# Variants of an antibody Fv against a bacterial cupin type-2 domain-containing protein

Target sequence: MNFEVMHFSKVEENEVVMEGVKNTFIRWLIIGPNFAMRMFRVKPGGYTPYHSHDWEHEVFILKGKVKIRCGDKEETGEKDYFAYIPPNTKHQFINIGEEEAVFLCIIPDKGVKK

Starting Fv, with heavy and light chains each numbered sequentially: VH: QVQLQQSDAELVKPGASVKISCKASGYNFTRNYIHWVKQKPEQGLEWIGYIEADDGETKYNEKFKGKATLTADKSSSTAYMQLNSLTSEDSAVYFCKMSLVHYWGQGTTLTVSS VL: DIVMTQSQKFMSTSLGNRVSVTCKASQNVRISVAWFQQKPGQSPKTLIYSASKRHSGVPDRFTGSGSGTDFTLTINNVQSEDLAEYFCQQDYNWPYTFGGGTKLEIK

Predicted structure:
């Protein structure tokens, strides 16, 4: 990956289409050698899949109100909150607000399909 | 209304096994985590472990590995804890707790006596 | 294992007073601390989770504070029904561990 600086809106957004997902959209902002940075947009009442995998997430919330389920716990977050999701832990992000939720999600390269 | 109903008190002999039940009602049992906690008189509380109700994933306090076995039955919304090779040290009140809604069972008293 | 220490085993107070129950973690647990109330002959009840968040139905005279290693449960305007034992618990890392408890008496 080469040096780049660009506005996120120039990156194509795609709907996440899979079982157990609702009104969730993703932009793959950066796919680097060690990390990938993704931006999620979740409409009101939308949610990401309830699942686990062998890589972690580092999350920063840019907008909206999000309920985050992680293992045996859940918490809410909003603008300027961050979250850490350990590997091998069931998790889900749920938009519990009345407006769109937007958050960054950073994963290690092993979480990117080869 | 959420309720966790535990099985009745048990009086057993050393060396026996016992299976304590924890039945959930008034809330969705699936995707929840059932924790088990031991309380001896004047000795406080010890976390035994949990089971995830959907897939049976467990986590044990190392102290209780081999002593306790956690299982769950989705069709009856019931979690179970089996305690093996009982000794007087296992005499205690045992609680189940549903973590995401923070509700506790009423407790099951186990007495191990010759 | 993370050790949770409640240095006061017993506390005595009068109706209407303010009391603070303390809990110290042997290492940084961020805000991953809960507080439970247990009345004689009953199961524990969750009061506070995530250090400062009140569980549904808990009176606002119960407040939690702290982060890192030092945590406090404060009971304002103590009432007769607050006669109980209070436990802290960390849920930051396995195994989850409890403090030894603090028994509140009302004289």

All structures and binding outcomes described here were computed, not measured.

## 1. Heavy Y33K and light Y96H

Heavy Y33 in CDR-H1 rested against target G71 and D72, while light Y96 in CDR-L3 contacted D72 and hydrogen-bonded to it. Replacing both was predicted to weaken binding greatly. No reliable pose emerged. The tyrosines may have supported this target loop, but their contributions could not be separated.

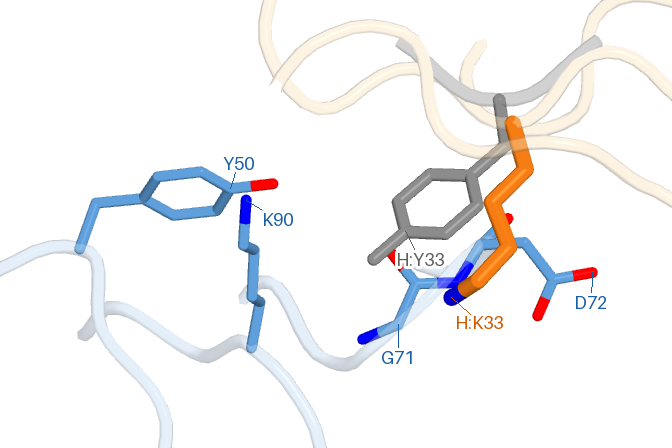
Heavy Y33K overlaid on the parent pose near target Y50, G71, D72 and K90, with the old side chain gray, the new one orange and target residues blue. Each close-up shows one of several predicted models, with close polar atoms joined by dashes; only those that persist from model to model count as bonds in the text.

## 2. Light S32H

Light S32 in CDR-L1 only grazed target K73. Histidine here was predicted to be neutral, and the starting design remained the parent sequence. H32 made no consistent target contact. Light D91 lost its salt bridge to target K73 while heavy Y50 gained contact with target D72, shifts that may have offset each other.

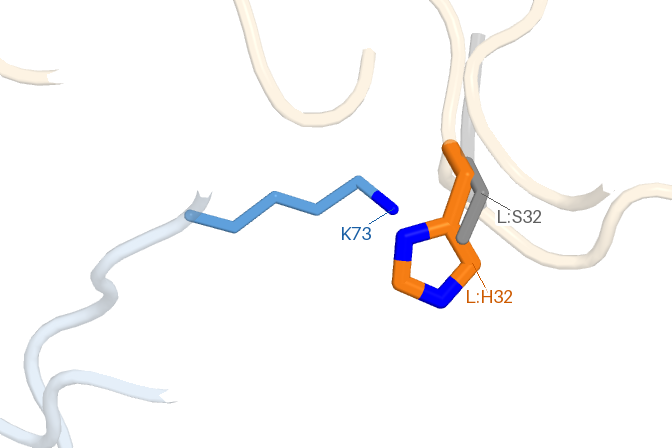
Light S32H beside target K73.

## 3. Heavy Y50R and light Y92F

Heavy Y50 in CDR-H2 had no persistent target contact, and light Y92 in CDR-L3 brushed target K73. The variant was predicted to bind far more weakly and could not be placed with confidence. Such sparse original contacts did not explain the loss.

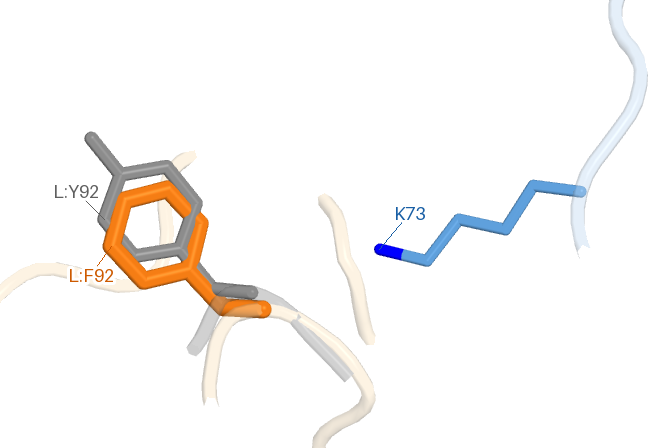
Light Y92F beside target K73.

## 4. Heavy D54A and light W94R

Heavy D54 in CDR-H2 lay at the edge of target K90, and light W94 in CDR-L3 scarcely reached target D72. Together, the changes were predicted to be strongly deleterious, leaving the pose uncertain. Both made the binder more positive, which may have been unfavorable near the target's lysines, though neither was tested alone.

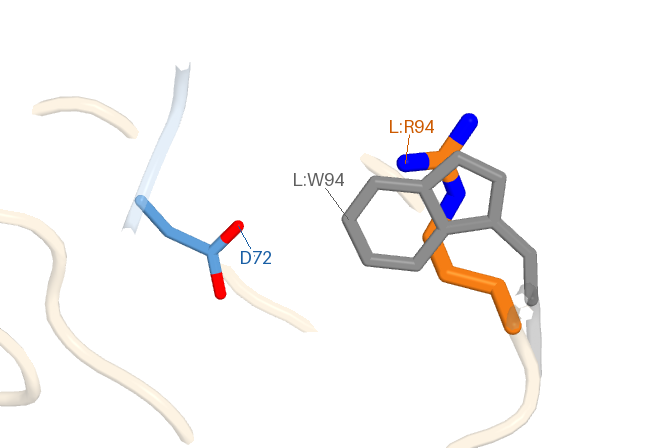
Light W94R beside target D72.

## 5. Light Y96R

Light Y96 lay against target D72 and formed a hydrogen bond with it. Arginine was predicted to strengthen binding, and this variant became the parent sequence. R96 formed a salt bridge with D72, and light W94 also settled against that residue. Pairing the carboxylate with a full positive charge probably accounted for the gain.

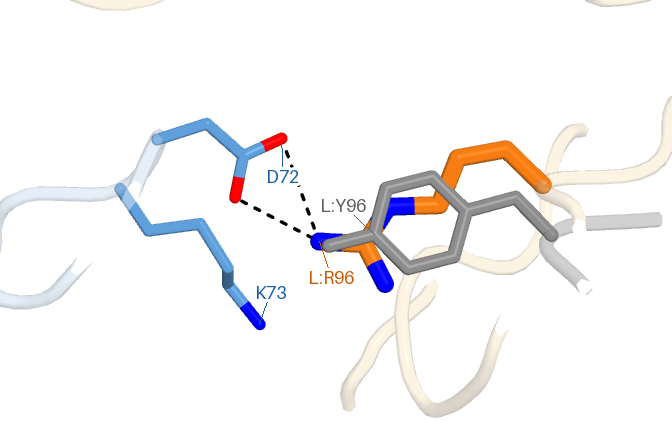
Light Y96R with target D72 and K73.

## 6. Light S32R

In the new parent sequence, light S32 still made only glancing contact with target K73. Arginine was predicted to weaken binding severely, and no dependable pose was found. Because the largely uncharged histidine had been tolerated, a long cation beside K73 was the likelier problem than added bulk alone.

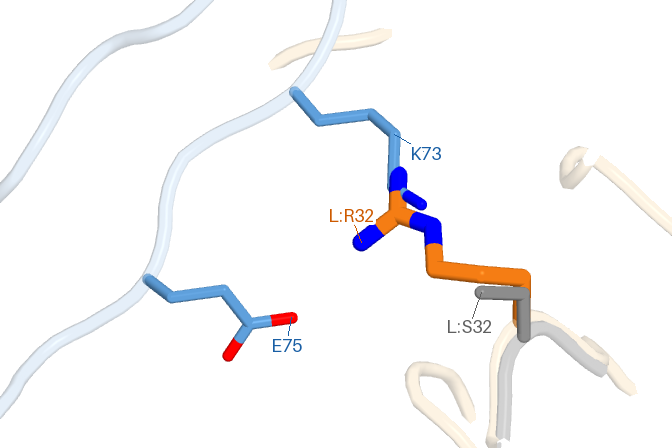
Light S32R overlaid on the parent pose near target K73 and E75.

## 7. Heavy L100G and light D91Q

Heavy L100 in CDR-H3 lay across target D72, K73 and E74. Light D91 in CDR-L3 held K73 through packing, a salt bridge and a backbone hydrogen bond. Much weaker binding was predicted for the double change, which gave no credible pose. Loss of the leucine's surface, the aspartate's charge or both could have been responsible.

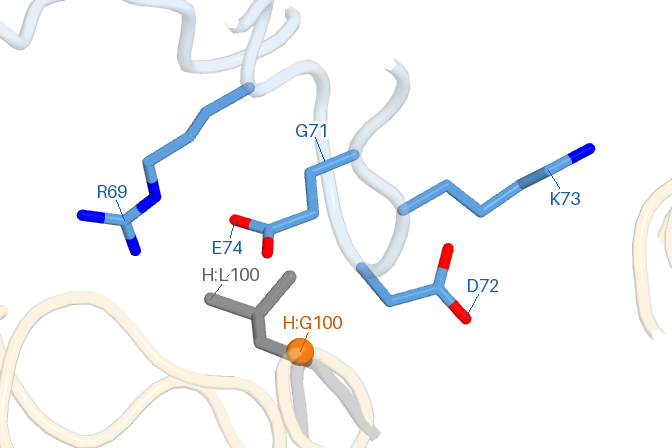
Heavy L100G overlaid on the parent pose near target R69, G71, D72, K73 and E74.

## 8. Heavy L100F

Phenylalanine replaced the heavy-chain leucine that covered target D72, K73 and E74. The change was predicted to leave binding about the same and was not kept. F100 additionally reached target R69, but hydrogen bonds were lost between the heavy R31 backbone and R69 and between heavy E52 and target Y50. These losses may have cancelled the extra packing.

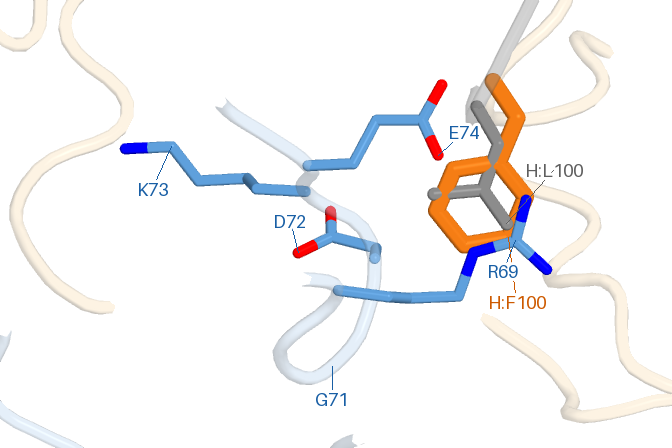
Heavy L100F with target R69, G71, D72, K73 and E74.

## 9. Heavy H35N

Heavy H35 in CDR-H1 pressed against target D72 and hydrogen-bonded to it. The asparagine variant was predicted to bind more weakly. N35 hardly reached D72, suggesting that the smaller side chain could not span the gap. The heavy E52 hydrogen bond to target Y50 also disappeared, as did contact between light Y49 and target E75.

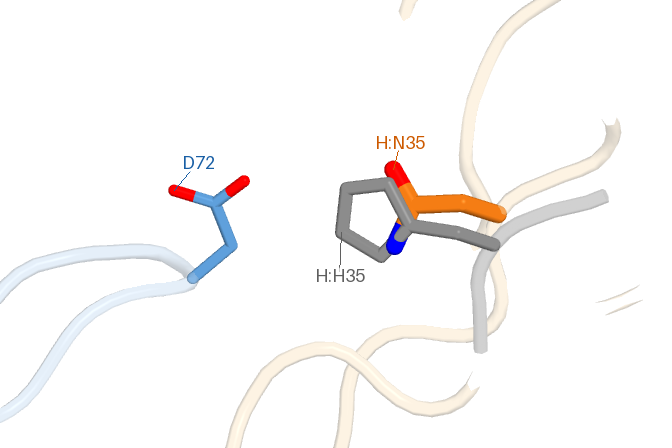
Heavy H35N beside target D72.

## 10. Heavy D55A and heavy L100S

Heavy D55 in CDR-H2 formed a salt bridge with target K90, and heavy L100 covered target D72 through E74. Shortening both was predicted to be deleterious. A55 and S100 retained only marginal contact with K90 and D72, respectively, and heavy R31 and E52 lost contacts with target Y50. Heavy D54 took over the bridge to K90, perhaps cushioning the overall loss of contact.

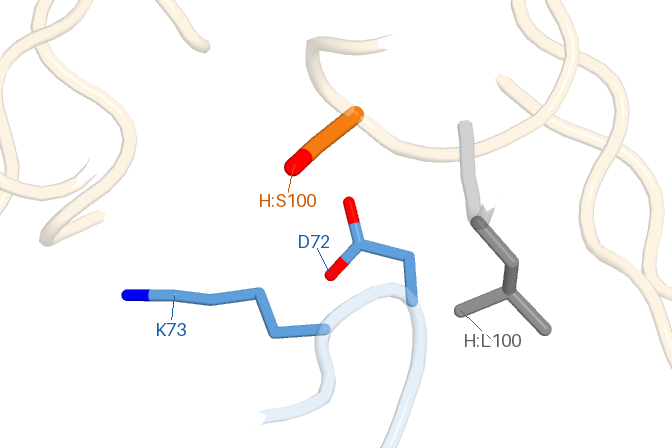
Heavy L100S near target D72 and K73, with the parent binder overlaid on the new pose.

## 11. Light S32R and light D91N

Both positions faced target K73, which light S32 skimmed and light D91 held by a salt bridge and a backbone hydrogen bond. The pair was predicted to weaken binding sharply, with no trustworthy pose. Adding a cation while removing an anion plausibly disfavored K73, but S32R alone had been similarly damaging, so the effect of D91N remained unknown.

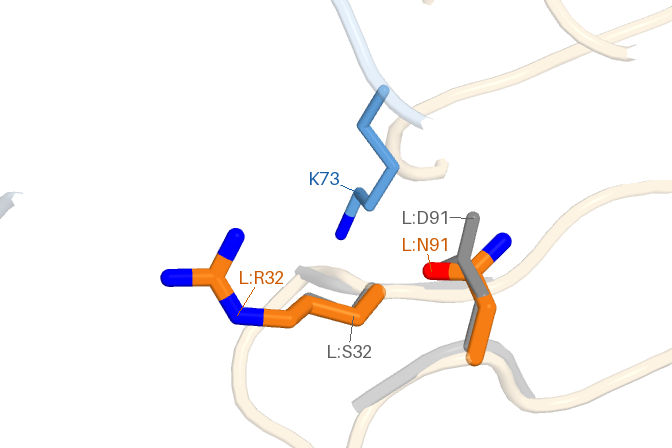
Light S32R and D91N overlaid on the parent pose near target K73.

## 12. Heavy E52Q and heavy L100W

Heavy E52 in CDR-H2 hydrogen-bonded to target Y50 and lay against target K90, forming a salt bridge. Heavy L100 contacted target D72 through E74. This variant was predicted to bind more tightly and became the parent sequence.

Q52 kept the Y50 bond and the K90 packing, exchanging the salt bridge for a hydrogen bond. W100 retained the leucine's contacts, added target Y50 and R69, and hydrogen-bonded to the target G71 backbone, although the heavy R31 backbone bond to R69 was lost. Unlike phenylalanine, tryptophan offered a hydrogen-bond donor along with a broad ring. That may have helped, but neither change was isolated.

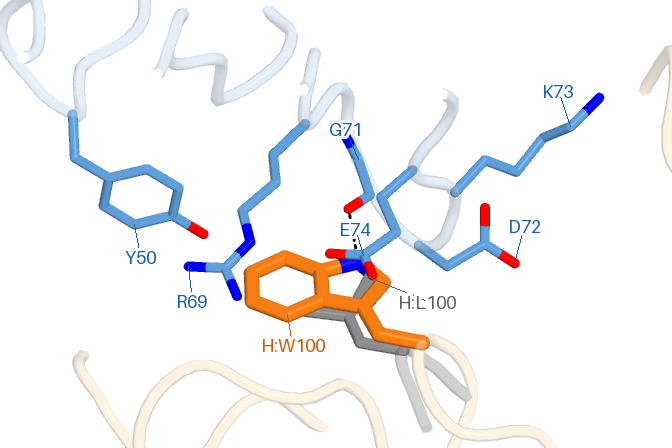
Heavy L100W with target Y50, R69, G71, D72, K73 and E74.

## 13. Heavy Q52D

Heavy Q52 hydrogen-bonded to target Y50 and K90 and rested on the lysine. Aspartate was predicted to be highly deleterious, and the complex could not be modelled confidently. Glutamate and glutamine had both reached these partners, so the shorter side chain seemed a likelier cause than its charge.

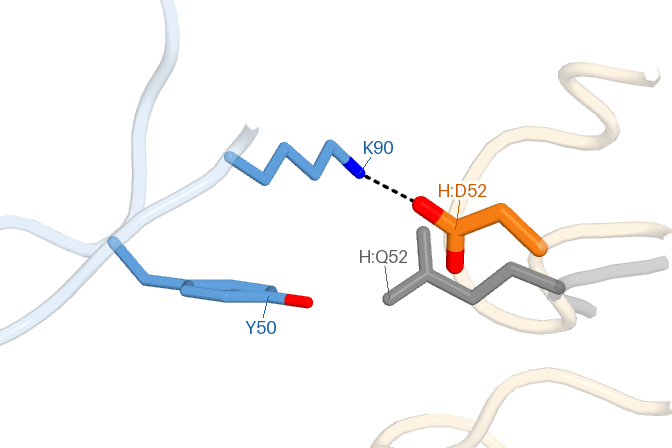
Heavy Q52D with target Y50 and K90.

## 14. Heavy D54N and heavy D55S

Heavy D54 lightly touched target Y50, while heavy D55 was salt-bridged to target K90. Neutralizing both was predicted to weaken binding markedly and left no well-defined pose. Unlike in variant 10, D54 could not stand in for D55, suggesting that K90 favored an aspartate nearby.

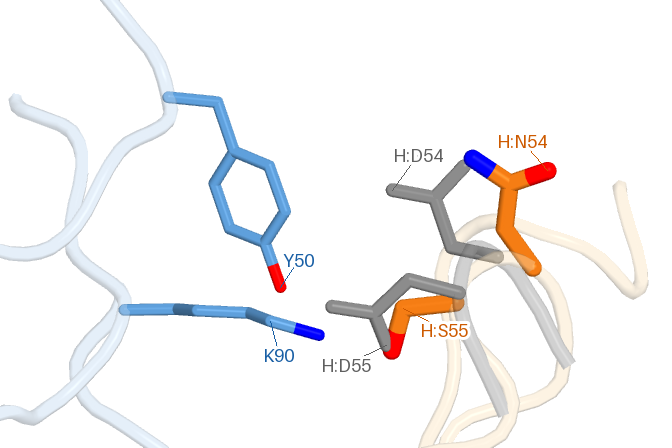
Heavy D54N and D55S overlaid on the parent pose near target Y50 and K90.

## 15. Heavy Y33A

The ring of heavy Y33 lay on target G71 and D72. With alanine, the Fv was predicted to bind much more weakly, and its placement was unreliable. Glycine leaves its backbone exposed for a flat ring to cover, a role that neither alanine nor the lysine of variant 1 was likely to fill.

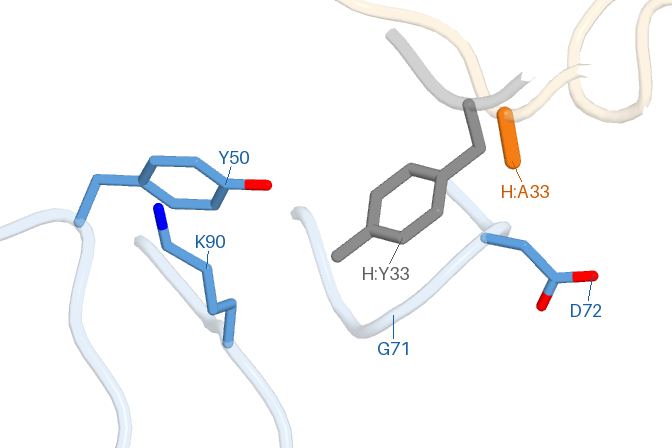
Heavy Y33A near target Y50, G71, D72 and K90.

## 16. Heavy N32D and heavy S99A

Heavy N32 in CDR-H1 made no lasting target contact, and heavy S99 in CDR-H3 sat against target D72. The changes were predicted to strengthen binding substantially, and both entered the parent sequence. D32 still lacked a steady partner, and A99 still contacted D72. Heavy W100 lost contact with target Y50, and light R96 came close to the like-charged target K73. These contacts did not explain the gain, which could not be assigned to either change.

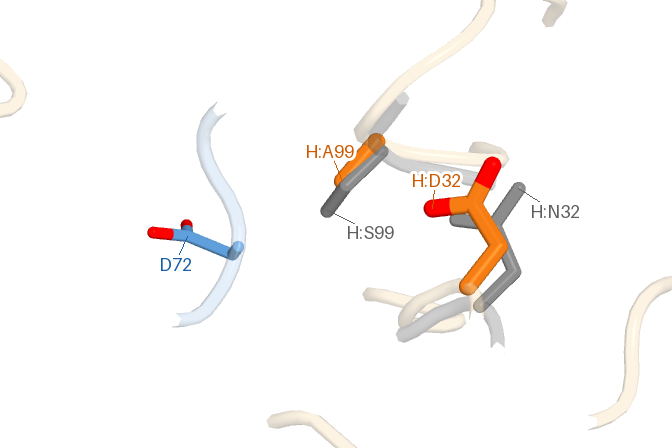
Heavy S99A and N32D shown with target D72.

## 17. Heavy R31I

Heavy R31 in CDR-H1 leaned on target Y50. Isoleucine was predicted to weaken binding. I31 still contacted Y50, and heavy W100 regained contact with it, so the contacts offered no clear reason. A long, polar side chain may have suited this position better than a branched hydrophobic one.

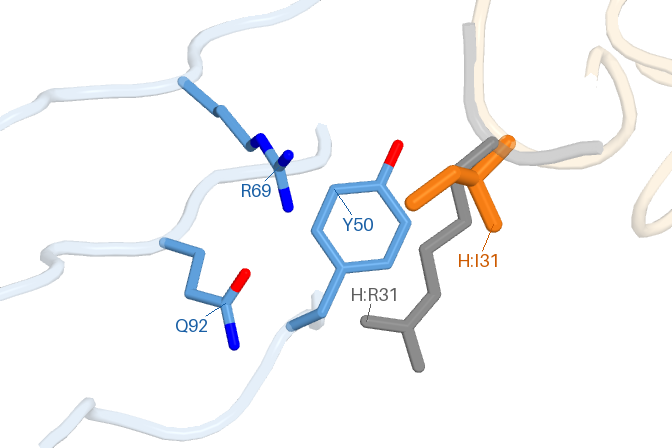
Heavy R31I with target Y50, R69 and Q92.

## 18. Heavy D55T and light R96F

Heavy D55 formed a salt bridge with target K90, and light R96 formed one with target D72 while lying near K73. The variant was predicted to bind far more weakly. T55 and F96 barely reached K90 and D72, respectively. Heavy Q52 and E57 also lost their hold on K90, although heavy W100 regained target Y50. Disrupting charge pairing at both sites was the probable cause, with the share of each unresolved.

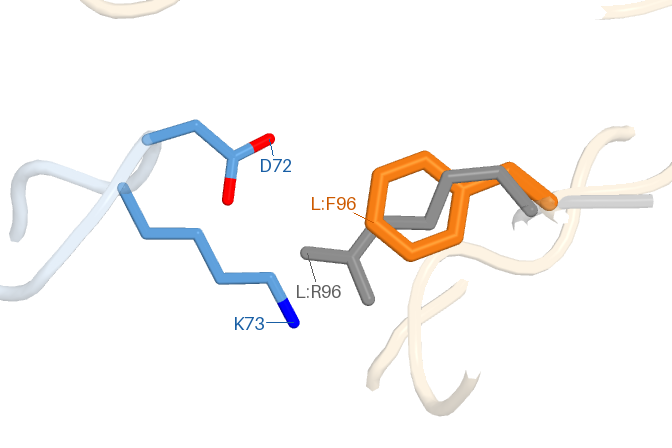
Light R96F with target D72 and K73.

## What the predictions favored

Variant 16 was the best design overall, carrying heavy N32D, E52Q, S99A and L100W together with light Y96R. It had a confidently modelled interface and was predicted to bind far more tightly than the starting Fv.

Final sequence: VH: QVQLQQSDAELVKPGASVKISCKASGYNFTRDYIHWVKQKPEQGLEWIGYIQADDGETKYNEKFKGKATLTADKSSSTAYMQLNSLTSEDSAVYFCKMAWVHYWGQGTTLTVSS VL: DIVMTQSQKFMSTSLGNRVSVTCKASQNVRISVAWFQQKPGQSPKTLIYSASKRHSGVPDRFTGSGSGTDFTLTINNVQSEDLAEYFCQQDYNWPRTFGGGTKLEIK

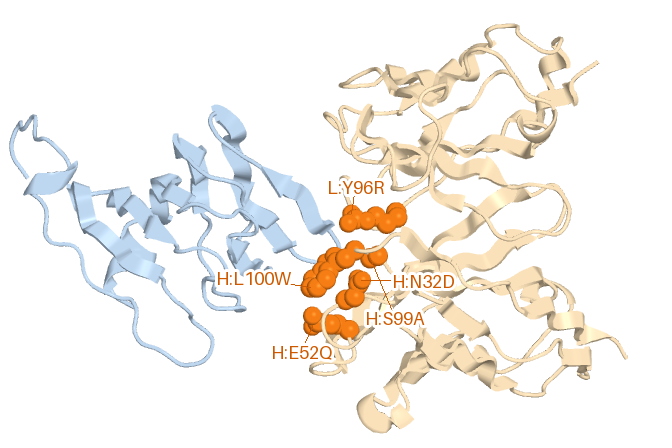
The final complex, with the target pale blue, the binder pale orange and side chains that differ from the start as orange spheres.

The interface centered on the target loop at G71 and D72. There, the predictions favored an aromatic ring at heavy 33, a hydrogen-bonding histidine at heavy 35 and arginine at light 96 to pair with D72. The best design also placed a small alanine at heavy 99 and a broad, hydrogen-bonding tryptophan at heavy 100, with aspartate at heavy 32, though each was introduced alongside another change.

Around this core, target K73 was met by acidic light D91 and small, polar light S32. Target K90 was met by acidic heavy D55 and E57 and by a polar side chain at heavy 52 long enough to reach target Y50 as well. Arginine was preferred to isoleucine at heavy 31, against target Y50. Light Y49, S50 and K53 engaged target E75 but were never varied.

The predictions argued against shortening heavy 33, 35 or 52 and against arginine at light 32. Less directly, since the evidence came from paired changes, they also disfavored shrinking heavy 100 or removing the acids facing target K73 and K90.